Client: What is the target, and what are we starting from?

Consultant: It is a polymerase nucleotidyl transferase domain-containing protein from an unclassified Bacteroidota, possibly one domain of a longer chain. The binder is a nanobody. Structures and outcomes alike are computed, not measured: a structure prediction model scores each interface, and whether any design really binds is unknown.

Client: Here are the two sequences, each numbered straight along its chain.
Target: MISQSQINDVISKIVTYYKPEKILLFGSYANGTATEDSDLDLLVVKNSDLPRYKRALELRRYLRPFKFLFPIDLLVFTNEELVNQSTSSFSFANDVLSTCKIVYEKK
Starting nanobody: QVQLVESGGGLVQAGGSLRLSCAASGFTYSVLYEAWYRQAPGKEREWVAAISWDGSFTKYADSVKGRFTISRDNAKNTVYLQMNSLKPEDTAVYYCYVKDDSNYWGQGTQVTVSA
Where does the nanobody sit?

Consultant: On a patch made of helix residues 79 to 97, strand residues near 21 to 24 and 101 to 105, and the loop at 98 to 100. Greasy target residues (L82, V83, L97, I102) lie among polar and charged ones (E21, K22, N79, E80, K101, E105). In the starting model, the binder's CDR1 covers K22, I102 and E105, its CDR2 covers N79 to T87, and its CDR3 covers L97, K101 and I102.

Client: Round one makes four mutations: Y to F at position 29, F to S at 57, K to I at 99 and D to M at 101. How do they fare?

Consultant: They are strongly disfavored by the calculation, so the starting design remains the running best. There, the binder's F57 packs against the target's E80, V83 and N84, and the side chains of K99 and D101 hydrogen-bond to the backbone of L97 and I102. The variant has no pose reliable enough to read. Isoleucine and methionine can't make those hydrogen bonds, which may contribute, but the four changes can't be separated.

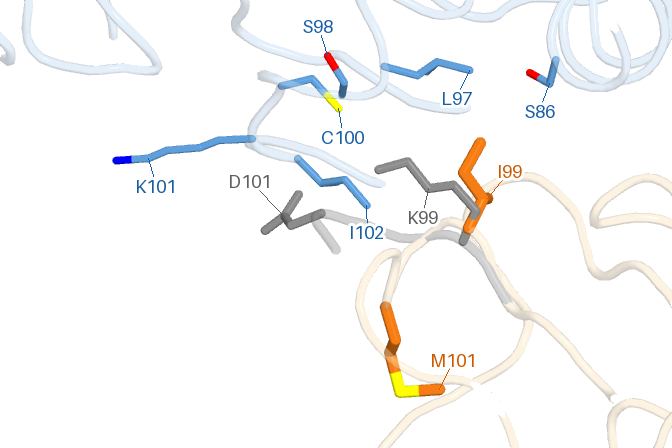
K to I at 99 and D to M at 101, laid onto the earlier pose, near the target's L97, K101 and I102 (old side chains gray, new orange, target blue). Only one of the repeated predictions is pictured each time, with dashes for its possible hydrogen bonds; some don't hold up in repeat predictions, and the text doesn't count them.

Client: Next, on the same design: Y to H at 29, F to Y at 57 and D to E at 101.

Consultant: The calculation calls it level, and the running best stays. H29 keeps Y29's contacts with the target's I102 and E105. Y57 holds F57's packing and adds a hydrogen bond to N84, while E101 keeps the bond to I102's backbone and also packs against I102. S30's backbone loses its bond to K22. Each replacement probably keeps the key character of the original, aromatic or acidic.

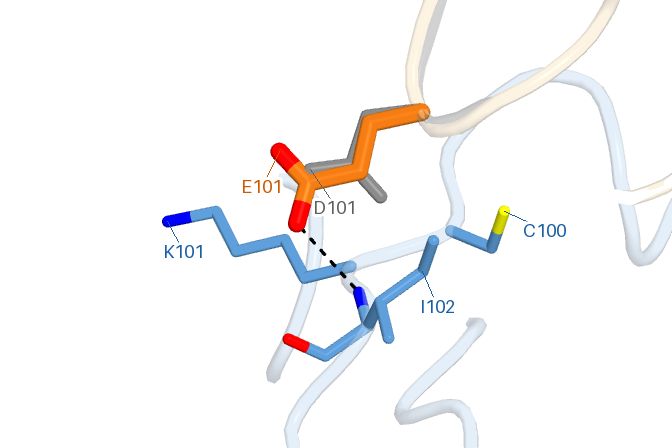
D to E at 101, beside the target's C100, K101 and I102.

Client: Round three has Y to H at 33, I to L at 51 and F to L at 57.

Consultant: This one is predicted to bind much worse, and it is dropped. Y33 rests on the target's S86, I51 only grazes V83, and F57 packs against E80, V83 and N84. No trustworthy pose replaces that arrangement. Leucine at 57 is greasy but lacks the aromatic ring, a possible factor among three changes.

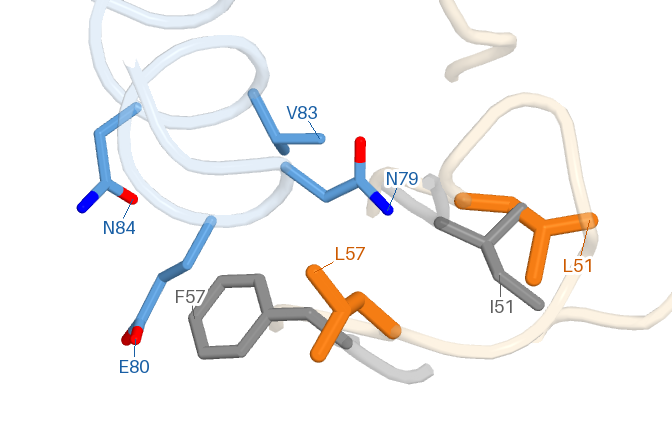
F to L at 57 and I to L at 51, near the target's N79, E80, V83 and N84.

Client: What about Y to S at 29, S to N at 56 and D to S at 101?

Consultant: The modelled interface deteriorates, though less drastically, and the running best is unchanged. Y29 had packed against the target's I102 and E105, and D101 against K101; S56 was only at the edge of N79. The new contacts can't be read with confidence. Serine is probably too small to fill in for tyrosine, and at 101 it gives up the negative charge facing K101.

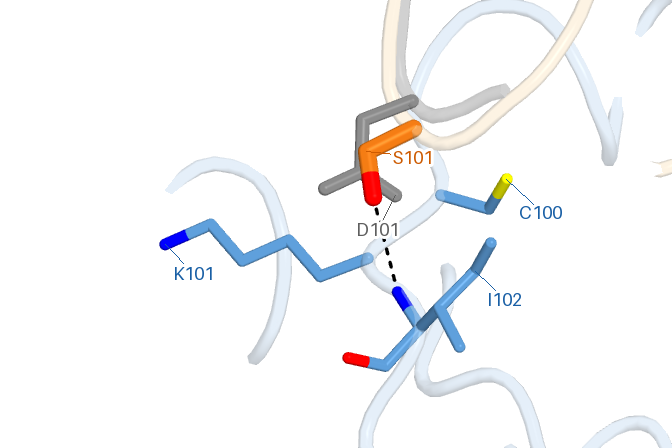
D to S at 101, beside the target's C100, K101 and I102.

Client: Round five: Y to L at 33, K to E at 59 and D to P at 101.

Consultant: It is much less likely to bind, by the model, so nothing carries forward. K59 packs against the target's N84 and hydrogen-bonds to T87, and D101 bonds to I102's backbone. The prediction offers no dependable new pose. Proline's side chain can't form D101's hydrogen bond, a plausible part of the loss, but the other two changes may matter as much.

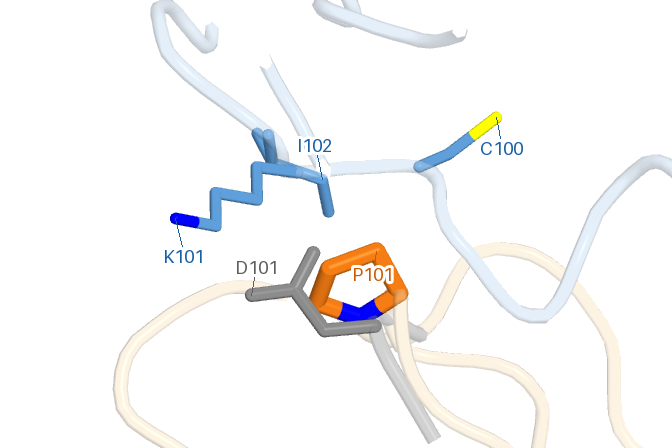
D to P at 101, beside the target's C100, K101 and I102.

Client: Then Y to F at 29, K to R at 99 and D to L at 100.

Consultant: No real change is predicted, and the running best stays put. F29 packs as Y29 did, and R99 keeps both the packing on the target's L97 and the bond to its backbone, presumably because arginine is also long and positively charged. Position 100 makes only marginal contact with C100 and I102 either way. Some neighboring contacts disappear, including D101's packing on K101.

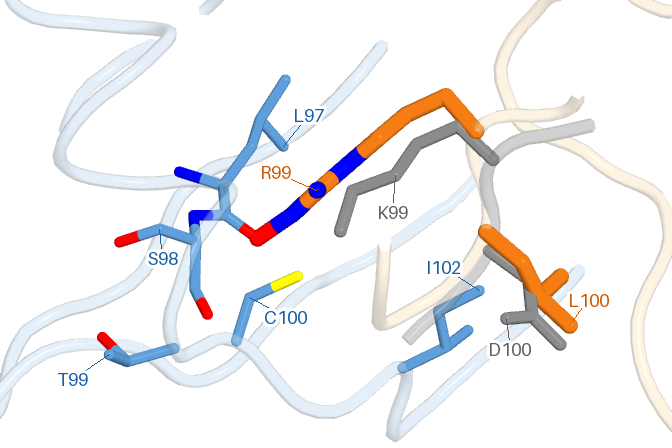
K to R at 99 and D to L at 100, near the target's L97, S98, T99, C100 and I102.

Client: Round seven has four: V to E at 31, W to Y at 53, F to N at 57 and K to S at 59.

Consultant: The calculation rates it about equal, so it isn't adopted, but the nanobody now sits elsewhere. E31 forms a salt bridge with the target's R64, Y53 packs against R64, and N57 reaches K67 and L69. The original W53 had covered E21 and K22. The new charge pairing probably helps hold the new pose, so this round says little about the original site.

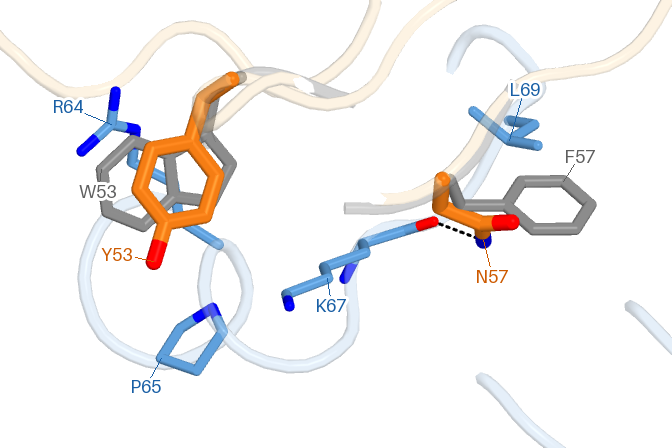
F to N at 57 and W to Y at 53 in the new pose, with the old binder laid on, near the target's R64, P65, K67 and L69.

Client: Now S to K at 30, I to W at 51 and W to K at 53.

Consultant: The modelled interface deteriorates sharply, and the running best holds. S30 hydrogen-bonds to the target's K22 and E105, and W53 packs against E21 and K22 and bonds to N79. Nothing in the new model is firm enough to interpret. Two added lysines near K22 may repel it, though the bulkier W51 could also be at fault.

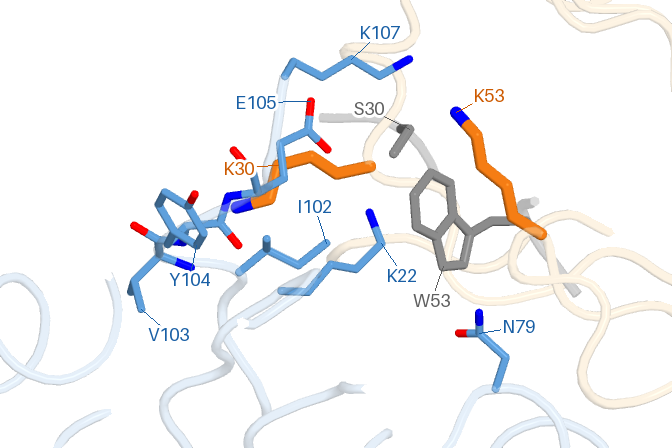
S to K at 30 and W to K at 53, laid onto the earlier pose, near the target's K22, N79 and E105.

Client: Round nine: V to P at 31, S to N at 56, F to Y at 57 and D to E at 101.

Consultant: This is favored by the calculation, and it becomes the running best. E101 packs against the target's K101 and I102 and still bonds to I102's backbone, while Y57 shifts to N79 and E80. P31 stays on the fringe of K22, and N56 has no lasting contact. Since L32 and W53 each lose a contact, the contacts don't clearly explain the gain, and no single mutation can claim it.

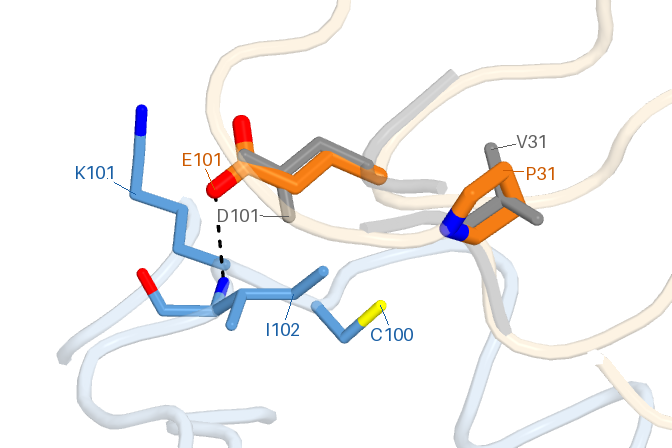
D to E at 101 and V to P at 31, with the target's C100, K101 and I102.

Client: From that design, S to F at 30, Y to R at 33 and T to P at 58.

Consultant: It is predicted to impair binding badly, so round nine's design stays. S30 bonds to the target's E105 through its side chain and to K22 and E105 through its backbone; Y33 packs against S86, and T58 only skims V83. The model finds no convincing replacement pose. Phenylalanine can't make the serine side chain's hydrogen bond, one likely cost among several.

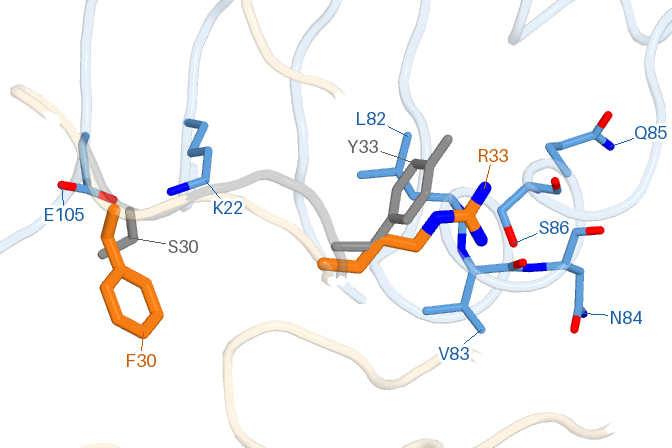
Y to R at 33 and S to F at 30, laid onto the earlier pose, near the target's K22, V83, S86 and E105.

Client: And P to L at 31, Y to V at 57 and E to M at 101?

Consultant: Strongly disfavored by the calculation; the running best is kept. Y57 had packed against the target's N79 and E80, and E101 against K101 and I102. Their replacements have no reliable pose. Methionine removes the negative charge beside K101, which may hurt, but valine at 57 also gives up an aromatic ring.

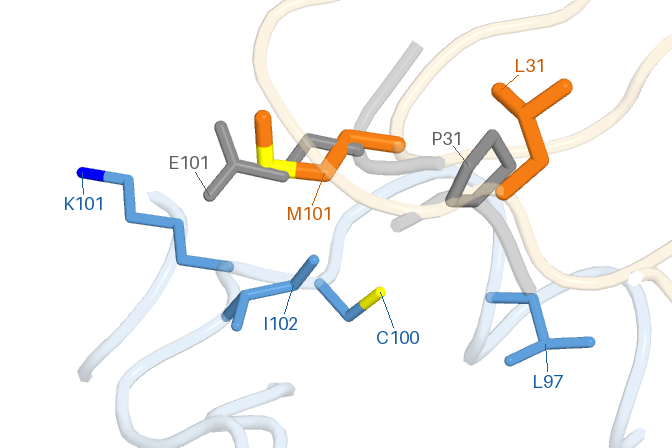
E to M at 101 and P to L at 31, with the target's L97, C100, K101 and I102.

Client: Round twelve takes Y to H at 29, N back to S at 56 and D to S at 100.

Consultant: The modelled interface improves by a wide margin, and this is the new running best. H29 still packs against the target's I102 and E105, and positions 56 and 100 remain peripheral. The gains appear at unchanged residues: Y33 reaches V83, Y37 bonds to S86's backbone, and W47 bonds to S86. The contacts don't show which mutation drives this.

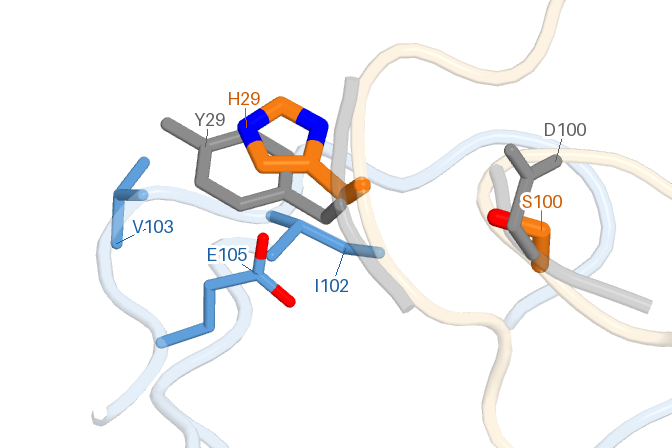
Y to H at 29 and D to S at 100, near the target's I102, V103 and E105.

Client: Now P to V at 31, L to I at 32, Y to F at 33 and E to G at 101.

Consultant: It is predicted to bind far worse and is set aside. In the running best, L32 packs against the target's K22, L24 and L82, Y33 against L82, V83 and S86, and E101 against C100, K101 and I102. The variant's pose is too uncertain to compare. Glycine has no side chain to replace E101's contacts, probably a cost, though not an isolated one.

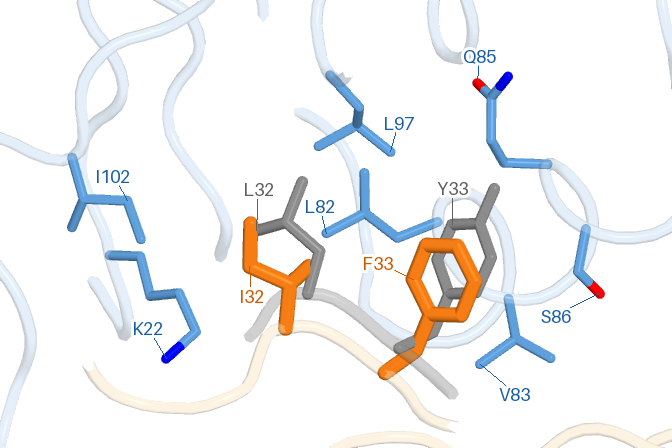
L to I at 32 and Y to F at 33, near the target's K22, L82, V83, S86 and I102.

Client: Round fourteen: S to A at 52, E to S at 101, S to G at 102 and N to S at 103.

Consultant: The model considers it less likely to bind, a plain loss, so the running best remains. This pose is readable. A52 still packs against the target's N79, and S101 keeps the bond to I102's backbone but loses the packing on C100, K101 and I102 and the backbone pairing with C100. Serine's smaller, uncharged side chain probably explains the lost packing. Positions 102 and 103 were marginal and now make no lasting contact.

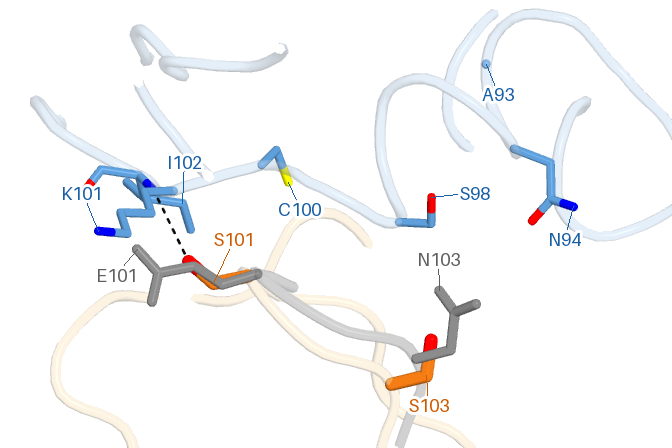
E to S at 101 and N to S at 103, near the target's A93, N94, S98, C100, K101 and I102.

Client: Then Y to G at 33, K to S at 59 and E to L at 101.

Consultant: Binding is predicted to be heavily impaired, and nothing is carried forward. G33 only brushes the target's V83, S86 and T87, and S59 loses K59's bond to N84 and its packing on T87. L101 still packs against C100 and I102, but not K101, and its hydrogen bonds are gone. Losing size at 33 and charge at 101 plausibly both count.

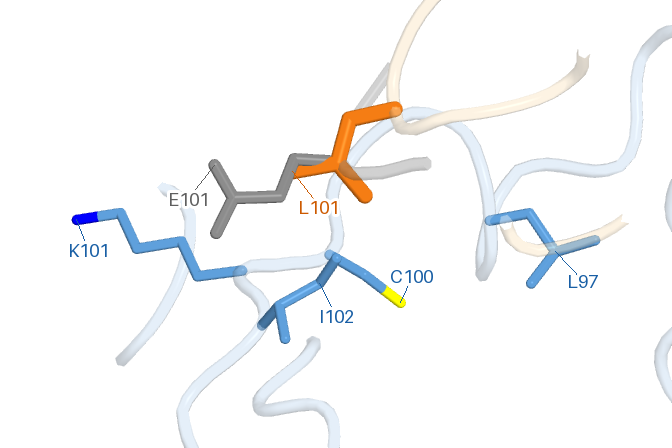
E to L at 101, near the target's L97, C100, K101 and I102.

Client: What of S to E at 30, I to H at 51, S to L at 52 and S to A at 102?

Consultant: The calculation disfavors it strongly, and the running best stands. S30 bonds to the target's E105, and S52 packs against N79; I51 and S102 are marginal. No new contacts can be read reliably. Glutamate at 30 would bring like charge near E105, a possible reason, though three other changes came with it.

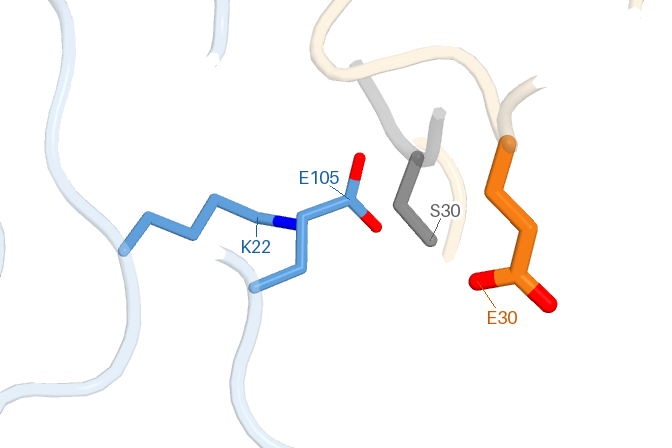
S to E at 30, near the target's K22 and E105.

Client: Which design stands as the best overall?

Consultant: The one from round twelve, predicted to bind far better than the start. It differs by H29, P31, Y57, S100 and E101.
Best design: QVQLVESGGGLVQAGGSLRLSCAASGFTHSPLYEAWYRQAPGKEREWVAAISWDGSYTKYADSVKGRFTISRDNAKNTVYLQMNSLKPEDTAVYYCYVKSESNYWGQGTQVTVSA

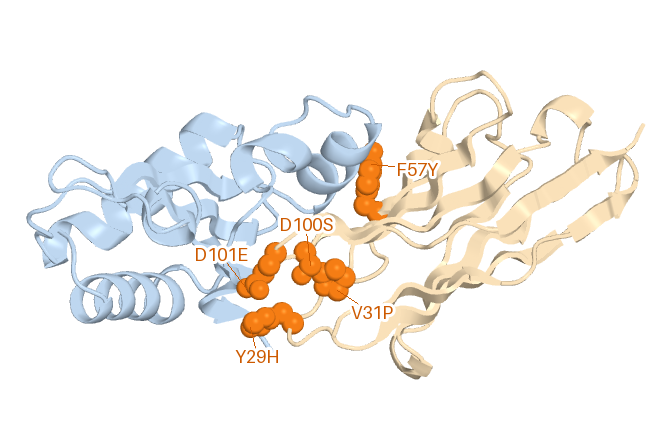
The whole complex, target pale blue and binder pale orange, with the side chains that differ from the start as orange spheres.

Client: So what does this target want from a binder?

Consultant: The predictions favor an acid at 101, ideally glutamate, beside the target's K101 and I102. Aspartate serves too, but every round with M, S, P, G or L there loses. They favor an aromatic at 29, against I102 and E105: H and F are tolerated, while the one round with serine loses. At 57, F or Y suits the stretch around E80 and V83; S, L and V appear only in losing rounds, and N only in the shifted pose.

At 33, keep tyrosine against L82, V83 and S86, since all five replacements sit in heavily losing rounds. At 30, keep a small polar serine between K22 and E105; K, F and E all fare badly. At 99, a long, positively charged side chain suits L97: arginine holds level, while isoleucine falls in a losing round. K59 and W53 also look worth keeping, on thinner evidence.

Avoid trading the acid at 101 for a neutral side chain, adding charge at 30, or shrinking 33. Positions 56 and 100 look more forgiving. Nearly all of this comes from mutations made together, so each lesson is a leaning, not a proven single effect.